# A helical minibinder against ribonuclease VapC

The starting design is a 66-residue, three-helix minibinder that lays its first and third helices against a helix of its target, ribonuclease VapC. All structures and binding effects here are computed rather than measured, and may be mistaken.

Target sequence: MLLLDTNVLIRIDEVRPPTEDVVLSALTYAELRFGIERARDPRMRRRRSMELARLNAIFPTPWLSFDQPAADSYARLAARVSTQRASHARSTDIMLAGHANSLGAKLMTFNVKDFDLVADEVEIVVPELR

Starting design: SIDEELTREEDAMLAAFNEYRETGSQKAKAQTLEGLESIIKKGEESGIDPEYLKAIQDLYSHVKNS

Backbone model:
């Protein structure tokens, strides 16, 4: 089971389709929606809206809620990260790592370095390129 | 304006697409495809961004084949 980071979804056309089941987080959905809401140009907003719709068609799976088990995992991981990288501890990256941990999912990302401090708790997978 | 018209058509199409995703409604699927066809036609006529048109065409293909 693979939880996809936002950077993987943005670059999905470059990524070799995984063979494991894909899951998606509401956190990633929130980041994509934020990009739509902050668009200053109607053409950019339309482009980003259609890209999100296309991703929903490619992955016909729900955006999983960030529930209490995800929050518990996040809090534990963030406490560890905060001893070394306090500003990163409260980042969406560490929240997503907590979500993956609570699901027993691997986390697929191009930005392996952002997860170094939690890689013993969450298996990090780098996408294969086409 | 064409931007306002496209935004209104996109909103309607996306609402139908979300209903299709949630329910499997064939009426919602048909509404989604009709909306996408209209948006593609208007986008081509207005010289809209090629990457936007590609995304819409990809969405159309996925919905049609679903």
């Amino acid at each position: 089971m693979l939880l996809l980071d936002t950077n993987v979804l943005i670059r999905i056309d470059e990524v070799r389709p995984p063979t494991e089941d894909v899951v998606l987080s509401a956190l990633t959905y929130a980041e994509l929606r934020f990009g739509i809401e902050r668009a200053r140009d109607p053409r950019m907003r339309r482009r980003r809206s259609m890209e999100l719709a296309r991703l929903n068609a490619i992955f016909p799976t729900p955006w999983l809620s960030f529930d209490q088990p995800a929050a518990d995992s996040y809090a534990r991981l963030a406490a560890r990260v905060s001893t070394q990288r306090a500003s990163h501890a409260r980042s969406t990256d560490i929240m997503l790592a907590g979500h993956a941990n609570s699901l027993g999912a691997k986390l697929m990302t191009f930005n392996v370095k952002d997860f170094d401090l939690v890689a013993d708790e969450v298996e990090i997978v780098v996408p294969e390129l086409r | 304006s064409i931007d306002e018209e496209l935004t209104r058509e996109e909103d309607a199409m996306l609402a139908a697409f979300n209903e299709y995703r949630e329910t499997g409604s064939q009426k919602a699927k048909a509404q989604t495809l009709e909306g996408l066809e209209s948006i593609i036609k208007k986008g081509e006529e207005s010289g809209i961004d090629p990457e936007y048109l590609k995304a819409i065409q990809d969405l159309y293909s996925h919905v049609k084949n679903s």

Target Met50 lies at the centre of the site, surrounded by binder Glu10, Met13, Leu14, Tyr52 and Ile56. Salt bridges flank it, joining binder Asp3 and Glu10 to target Arg46, binder Asp49 and Glu51 to target Arg47, and binder Asp58 to target Arg54. Further along, binder Phe17, Arg21, Leu59 and His62 cover target Ala53, Asn56, Ala57 and Ile58.

Each round makes substitutions in the best binder so far, called the parent sequence, and is judged against it.

## Round 1: p.Arg21Glu/p.Glu51Asp

Glutamate at position 21 with aspartate at 51 is predicted to weaken binding. In the parent sequence, Arg21 on helix 1 rests against target Asn56, and Glu51 on helix 3 pairs with target Arg47. Reversing one charge or shortening the other side chain could be responsible, but the variant cannot be placed reliably on the target. It is dropped.

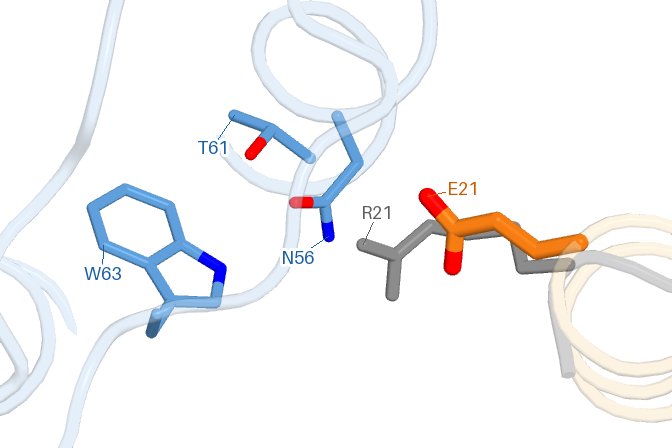
Binder p.Arg21Glu, with the old side chain in gray, the new one in orange, and target Asn56, Thr61 and Trp63 in blue. Here and below, any dashes link polar atoms that lie close in one sampled model; the text counts only contacts that most of the models share.

## Round 2: p.Thr7Glu

Predicted binding is essentially unchanged by p.Thr7Glu. Thr7 on helix 1 only grazes target Arg46, and glutamate finds no lasting partner, so an acid near an arginine does not guarantee a salt bridge. Threonine stays.

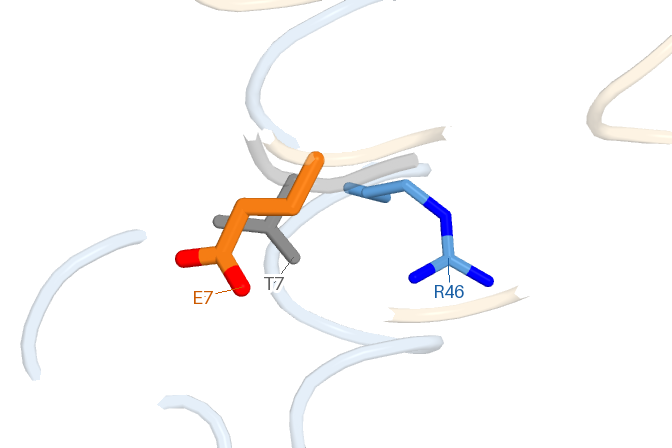
Binder p.Thr7Glu beside target Arg46.

## Round 3: p.Leu6Gln/p.Arg21Ala

These helix 1 substitutions are predicted to weaken binding and are set aside. Binder Leu6 has no stable target contact in the parent sequence, whereas Arg21 reaches target Asn56. Losing that reach seems the likelier cause, although no dependable model of the complex confirms it.

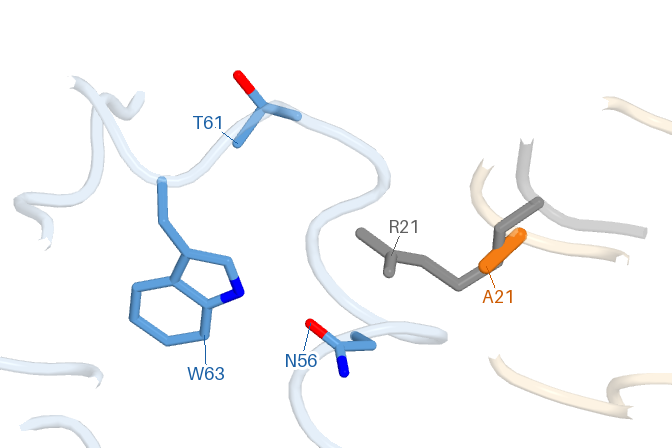
Binder p.Arg21Ala near target Asn56, Thr61 and Trp63.

## Round 4: p.Asp3Asn/p.Phe17Ala/p.Arg21Tyr

Weaker binding is predicted for this helix 1 combination, so the parent sequence stands. Asparagine lacks the charge that binder Asp3 offers target Arg46, alanine lacks the ring that covers target Ala53, Asn56 and Ala57, and tyrosine replaces the arginine beside Asn56. The variant's placement is uncertain, and any of these changes could matter.

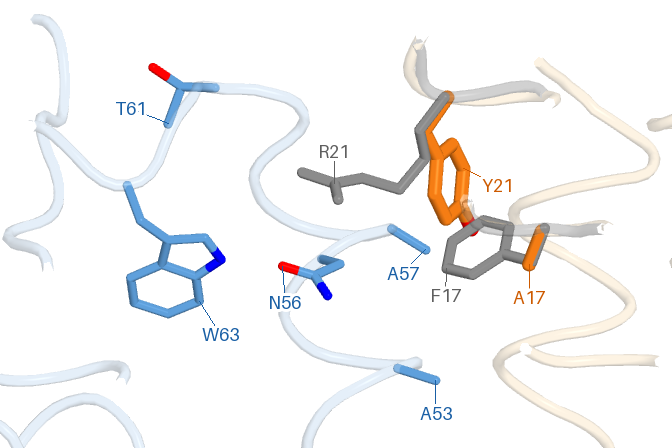
Binder p.Phe17Ala/p.Arg21Tyr overlaid on the earlier pose, with target Ala53, Asn56 and Ala57.

## Round 5: p.Glu10Trp/p.Leu59Tyr

Introducing these two aromatics is predicted to weaken binding, and neither is kept. Binder Glu10 on helix 1 lies against target Arg46 and Met50, while Leu59 on helix 3 meets target Ala53. Larger rings may crowd the target helix, but the variant yields no trustworthy arrangement to inspect.

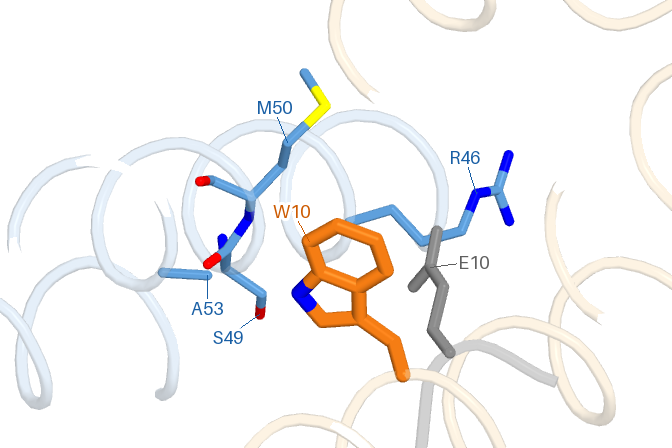
Binder p.Glu10Trp with target Arg46, Ser49, Met50 and Ala53.

## Round 6: p.Glu10Gly/p.Leu14Ile

These helix 1 substitutions are predicted to strengthen binding greatly. Glycine gives up the salt bridge to target Arg46 and makes no stable target contact, while position 14 shifts from target Met50 to Ser49. Elsewhere, binder Asp3 settles against target Arg43, and both its backbone and binder Thr7 form hydrogen bonds to target Arg46.

Removing the glutamate, introducing a β-branched isoleucine, or both may let the start of the helix seat better. The pair enters the parent sequence.

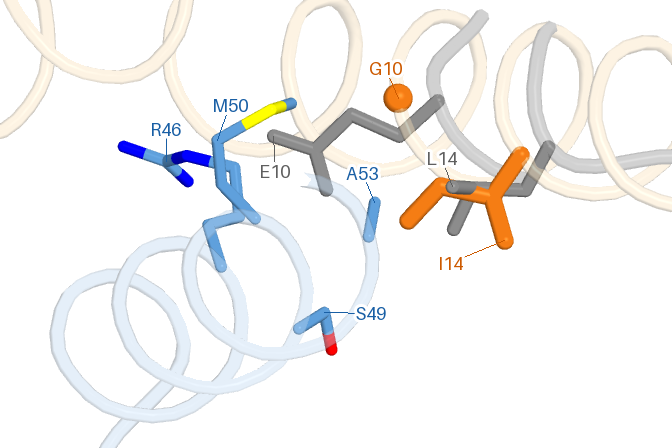
Binder p.Glu10Gly/p.Leu14Ile with target Arg46, Ser49, Met50 and Ala53.

## Round 7: p.Phe17Trp/p.Arg21Ser

Tryptophan at 17 with serine at 21 is predicted to weaken binding sharply. Binder Phe17 covers target Ala53, Asn56 and Ala57, and Arg21 now hydrogen-bonds to that asparagine. Tryptophan may be too broad and serine too short, though the bound geometry is unresolved. Both are discarded.

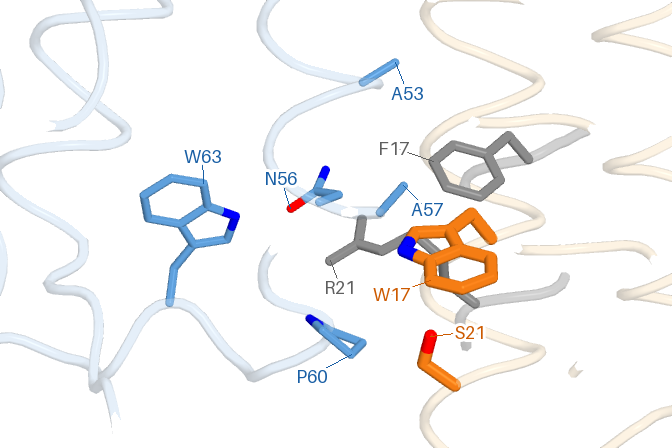
Binder p.Phe17Trp/p.Arg21Ser near target Ala53, Asn56 and Ala57.

## Round 8: p.Asp11Trp

On its own, p.Asp11Trp is predicted to weaken binding greatly, so aspartate stays. This helix 1 residue has no persistent target contact, and the variant has no reliable placement. The contacts do not explain the loss.

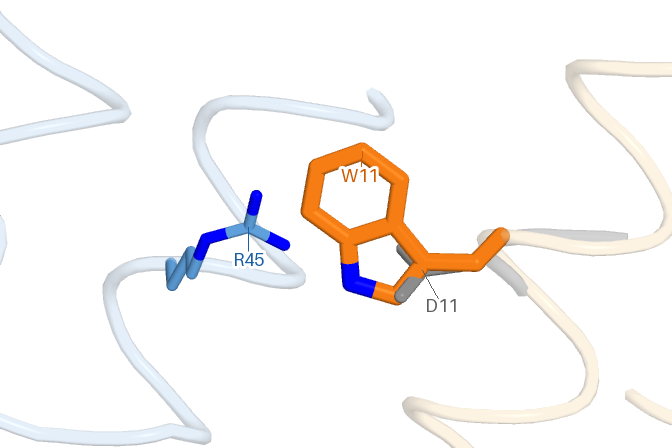
Binder p.Asp11Trp overlaid on the earlier pose, with target Arg45.

## Round 9: p.Tyr52Asn/p.Asp58Asn

Much weaker binding is predicted with these asparagines on helix 3, and they are dropped. Binder Tyr52 spans target Arg46, Arg47 and Met50, while Asp58 forms a salt bridge with target Arg54. Asparagine supplies neither a broad ring nor a charge, which plausibly explains the result, although the new contacts cannot be established.

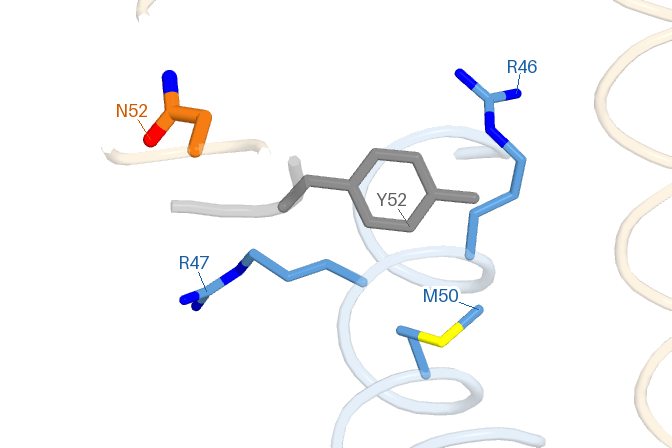
Binder p.Tyr52Asn overlaid on the earlier pose, with target Arg46, Arg47 and Met50.

## Round 10: p.Gly10Gln

Glutamine at position 10 is predicted to strengthen binding greatly. Where glycine offered no side chain, it lies along target Arg46 and Met50 and hydrogen-bonds to the Arg46 backbone. Binder Leu36 on helix 2 also reaches target Met50, while Asp3 stops leaning on target Arg43.

Glutamine's amide can donate a hydrogen bond to a backbone carbonyl, which a charged glutamate cannot, and this probably explains its fit. Gln10 is carried forward.

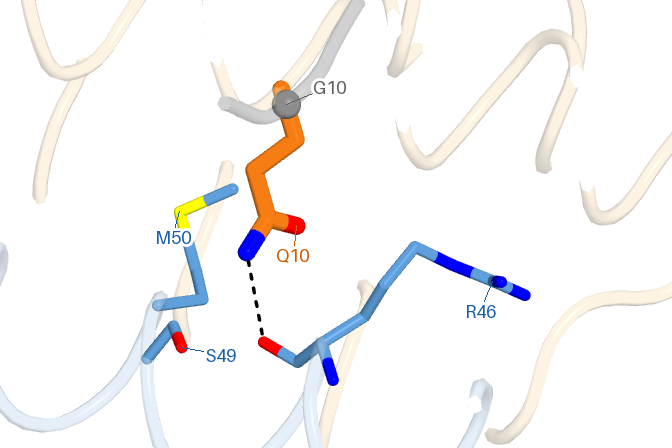
Binder p.Gly10Gln with target Arg46, Ser49 and Met50.

## Round 11: p.Phe17Ile/p.Leu59Lys

Together these substitutions are predicted to weaken binding severely, leaving the parent sequence as it is. Binder Phe17 and Leu59 converge on target Ala53 from helices 1 and 3. Isoleucine offers less surface, and lysine brings charge to a nonpolar patch. Either could be costly, but the modelled complex is too uncertain to say.

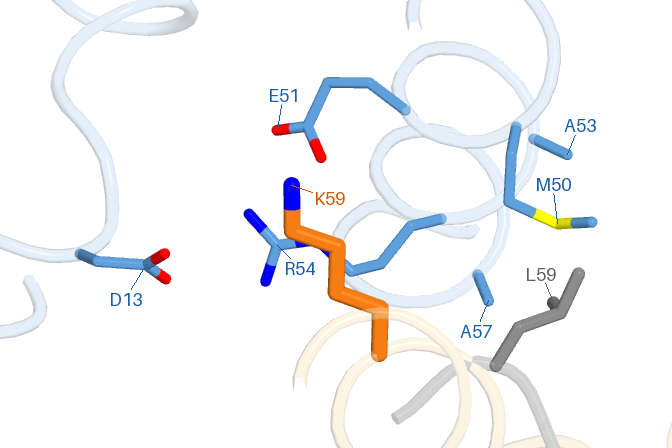
Binder p.Leu59Lys overlaid on the earlier pose, with target Met50, Ala53, Arg54 and Ala57.

## Round 12: p.Arg21Tyr/p.Leu59Phe

This aromatic pair is predicted to weaken binding greatly and is not kept. Binder Tyr21 still touches target Asn56 and adds Pro60, but its hydrogen bond goes to the target Thr61 backbone instead of Asn56. Binder Phe59 spreads beyond target Ala53 to Met50, Arg54 and Ala57.

Despite these and other gains, binder Met13 and Leu36 lose contact with target Met50. Disturbing the centre may cost more than the added contacts return.

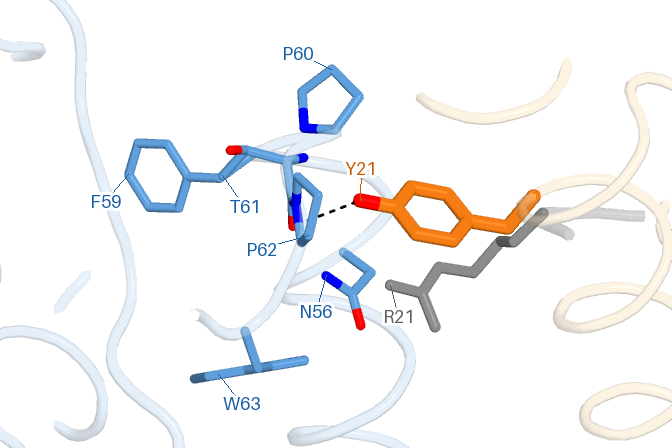
Binder p.Arg21Tyr with target Asn56, Pro60, Thr61 and Trp63.

## Round 13: p.Thr7Asp/p.Ile56Ala/p.His62Arg

The three substitutions are predicted to strengthen binding, and all join the parent sequence. Binder Asp7 replaces a hydrogen bond to target Arg46 with a salt bridge. On helix 3, Ala56 still touches target Met50, and Arg62 keeps histidine's contacts with target Ala57 and Ile58. Binder Asp3 again rests on target Arg43, and Ile39 on helix 2 reaches target Met50.

The new charge pair may help, and the smaller alanine may make room for Ile39, but their contributions are not separated.

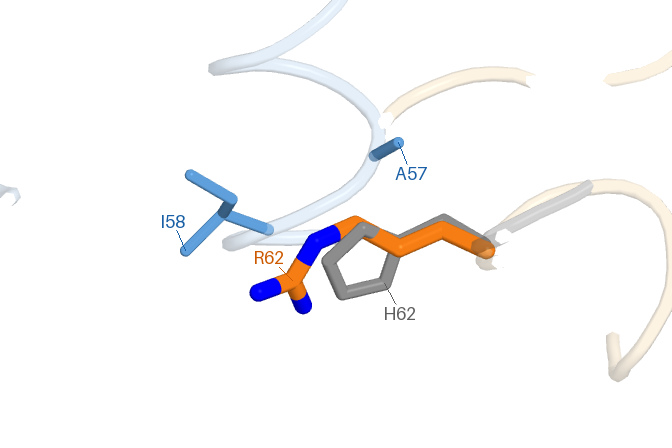
Binder p.His62Arg beside target Ala57 and Ile58.

## Round 14: p.Asp3Tyr/p.Phe17Asn/p.Arg62Phe

A large loss of binding is predicted for this set, which is discarded. Binder Tyr3 touches target Arg46 but forfeits aspartate's salt bridges to Arg43 and Arg46, and Asn17 lets go of the target's Ala53 patch. Binder Phe62 retains target Ala57 and Ile58, so the other two substitutions seem likelier causes. Binder Lys54 also approaches target Arg54, a possible repulsion.

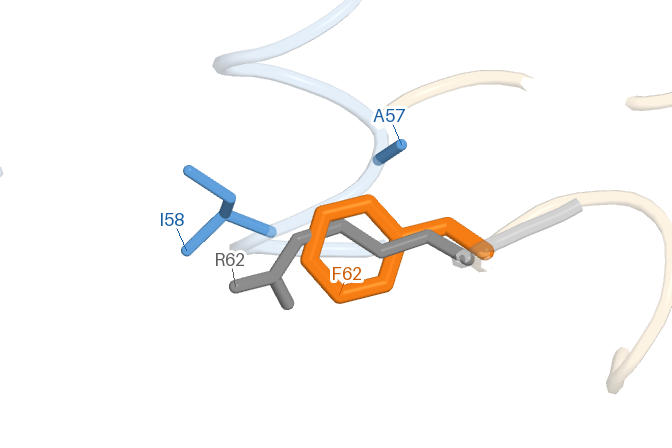
Binder p.Arg62Phe beside target Ala57 and Ile58.

## Round 15: p.Asp7Thr/p.Gln10Glu/p.Ala56Leu

This combination is predicted to weaken binding sharply. Binder Thr7 returns to a hydrogen bond with target Arg46 in place of the salt bridge, and Glu10 stays against target Arg46 and Met50 without glutamine's backbone bond. Binder Leu56 touches Met50, but Leu36 and Ile39 no longer do, perhaps because its bulk holds helix 2 away. The parent sequence is retained.

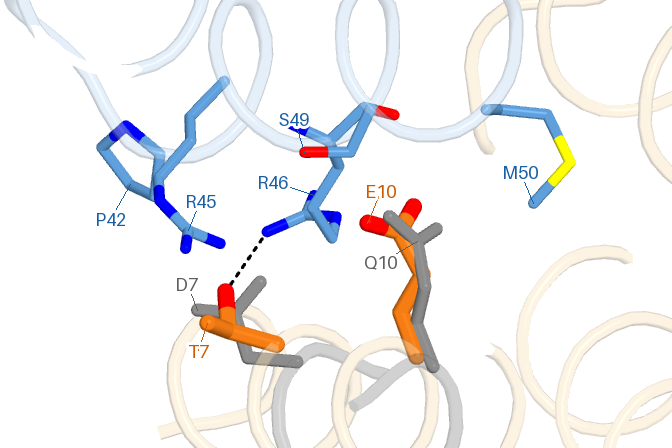
Binder p.Asp7Thr/p.Gln10Glu with target Arg46, Ser49 and Met50.

## Round 16: p.Phe17Val/p.Arg21Val/p.Leu59Gly

Shrinking these three side chains is predicted to weaken binding greatly, and the variant is dropped. The original residues cover target Ala53, Asn56 and Ala57. Their replacements probably fall short, and glycine may loosen helix 3, though no credible bound structure emerges.

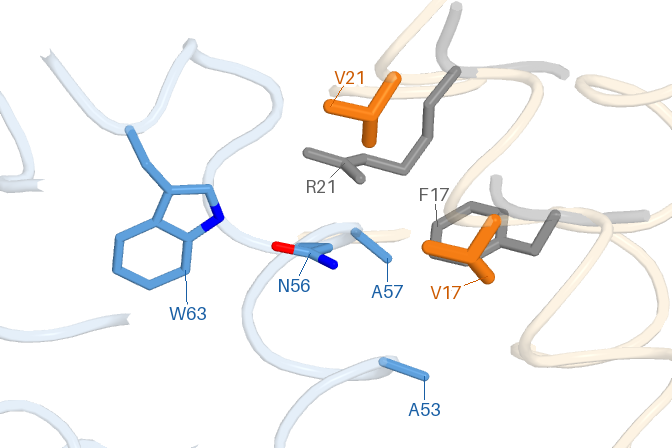
Binder p.Phe17Val/p.Arg21Val near target Ala53, Asn56 and Ala57.

## Round 17: p.Leu6Asp/p.Arg21Lys

This helix 1 pair leaves predicted binding about the same and is not adopted. Binder Asp6 touches target Arg46, as Leu6 does by now, while Asp3 trades target Arg43 for Pro42. Binder Lys21 preserves the contact and hydrogen bond with target Asn56, suggesting that another long, positive donor can stand in for arginine.

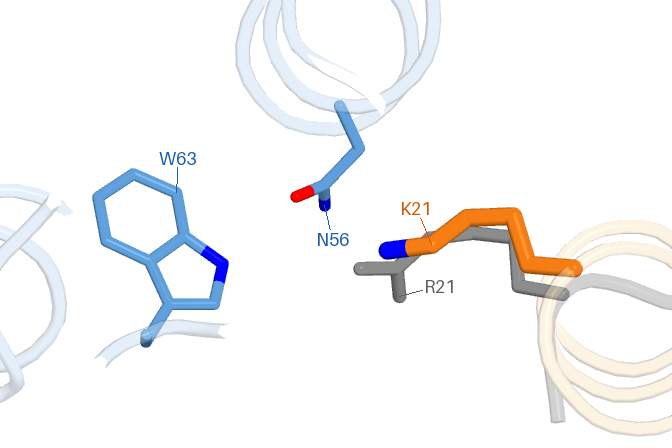
Binder p.Arg21Lys beside target Asn56 and Trp63.

## Round 18: p.Ala55Lys

Little change in binding is predicted for p.Ala55Lys. Alanine on helix 3 only skims the target, whereas lysine forms salt bridges with target Asp13 and Glu51. It also sits close to the positive target Arg54, and binder Ile39 loses target Met50, so gains and costs may cancel. Alanine stays.

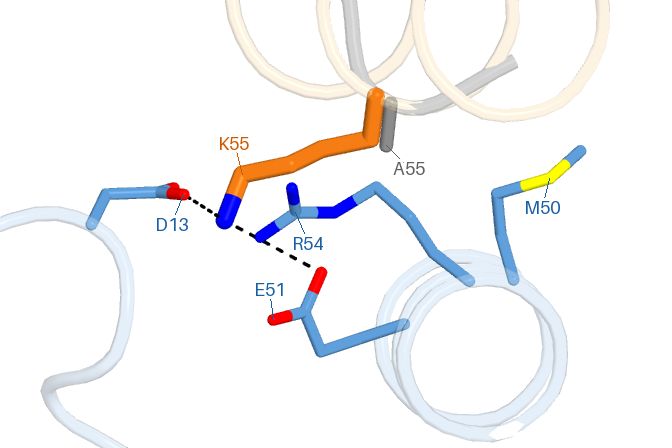
Binder p.Ala55Lys with target Asp13, Met50, Glu51 and Arg54.

## Final design: p.Thr7Asp/p.Glu10Gln/p.Leu14Ile/p.Ile56Ala/p.His62Arg

The best design is the parent sequence built through rounds 6, 10 and 13. It is predicted to bind far more strongly than the starting design, with a confidently modelled interface.

Final sequence: SIDEELDREQDAMIAAFNEYRETGSQKAKAQTLEGLESIIKKGEESGIDPEYLKAAQDLYSRVKNS

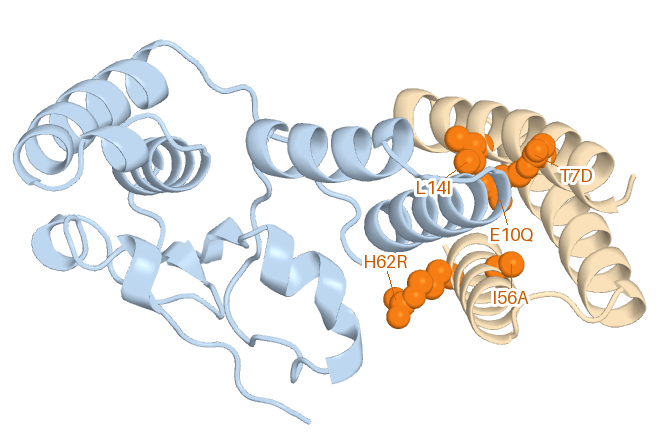
The final complex, with the target in pale blue, the binder in pale orange, and side chains that differ from the start as orange spheres.

## What VapC wants from a binder

Facing the target's arginines, the predictions favor well-placed acids: binder Asp3 at target Arg43 and Arg46, Asp7 at Arg46, Asp49 at Arg47, and Asp58 at Arg54. Binder position 10 instead favors neutral glutamine bonded to the target backbone, the only gain traced to a single substitution.

Around target Met50, they favor a nonpolar enclosure of binder Met13, Leu36, Ile39, Tyr52 and a small Ala56, with Ile14 alongside on target Ser49. Over target Ala53 to Ile58, they favor binder Phe17, Leu59 and a long positive donor at 21, while position 62 keeps its contacts with varied side chains.

The predictions disfavor replacing binder Phe17 or Leu59 and stripping the interface aspartates, although that evidence comes from combined substitutions. They also disfavor tryptophan at binder position 11. Extra contacts bring no predicted benefit in the variants that also loosen the enclosure of target Met50.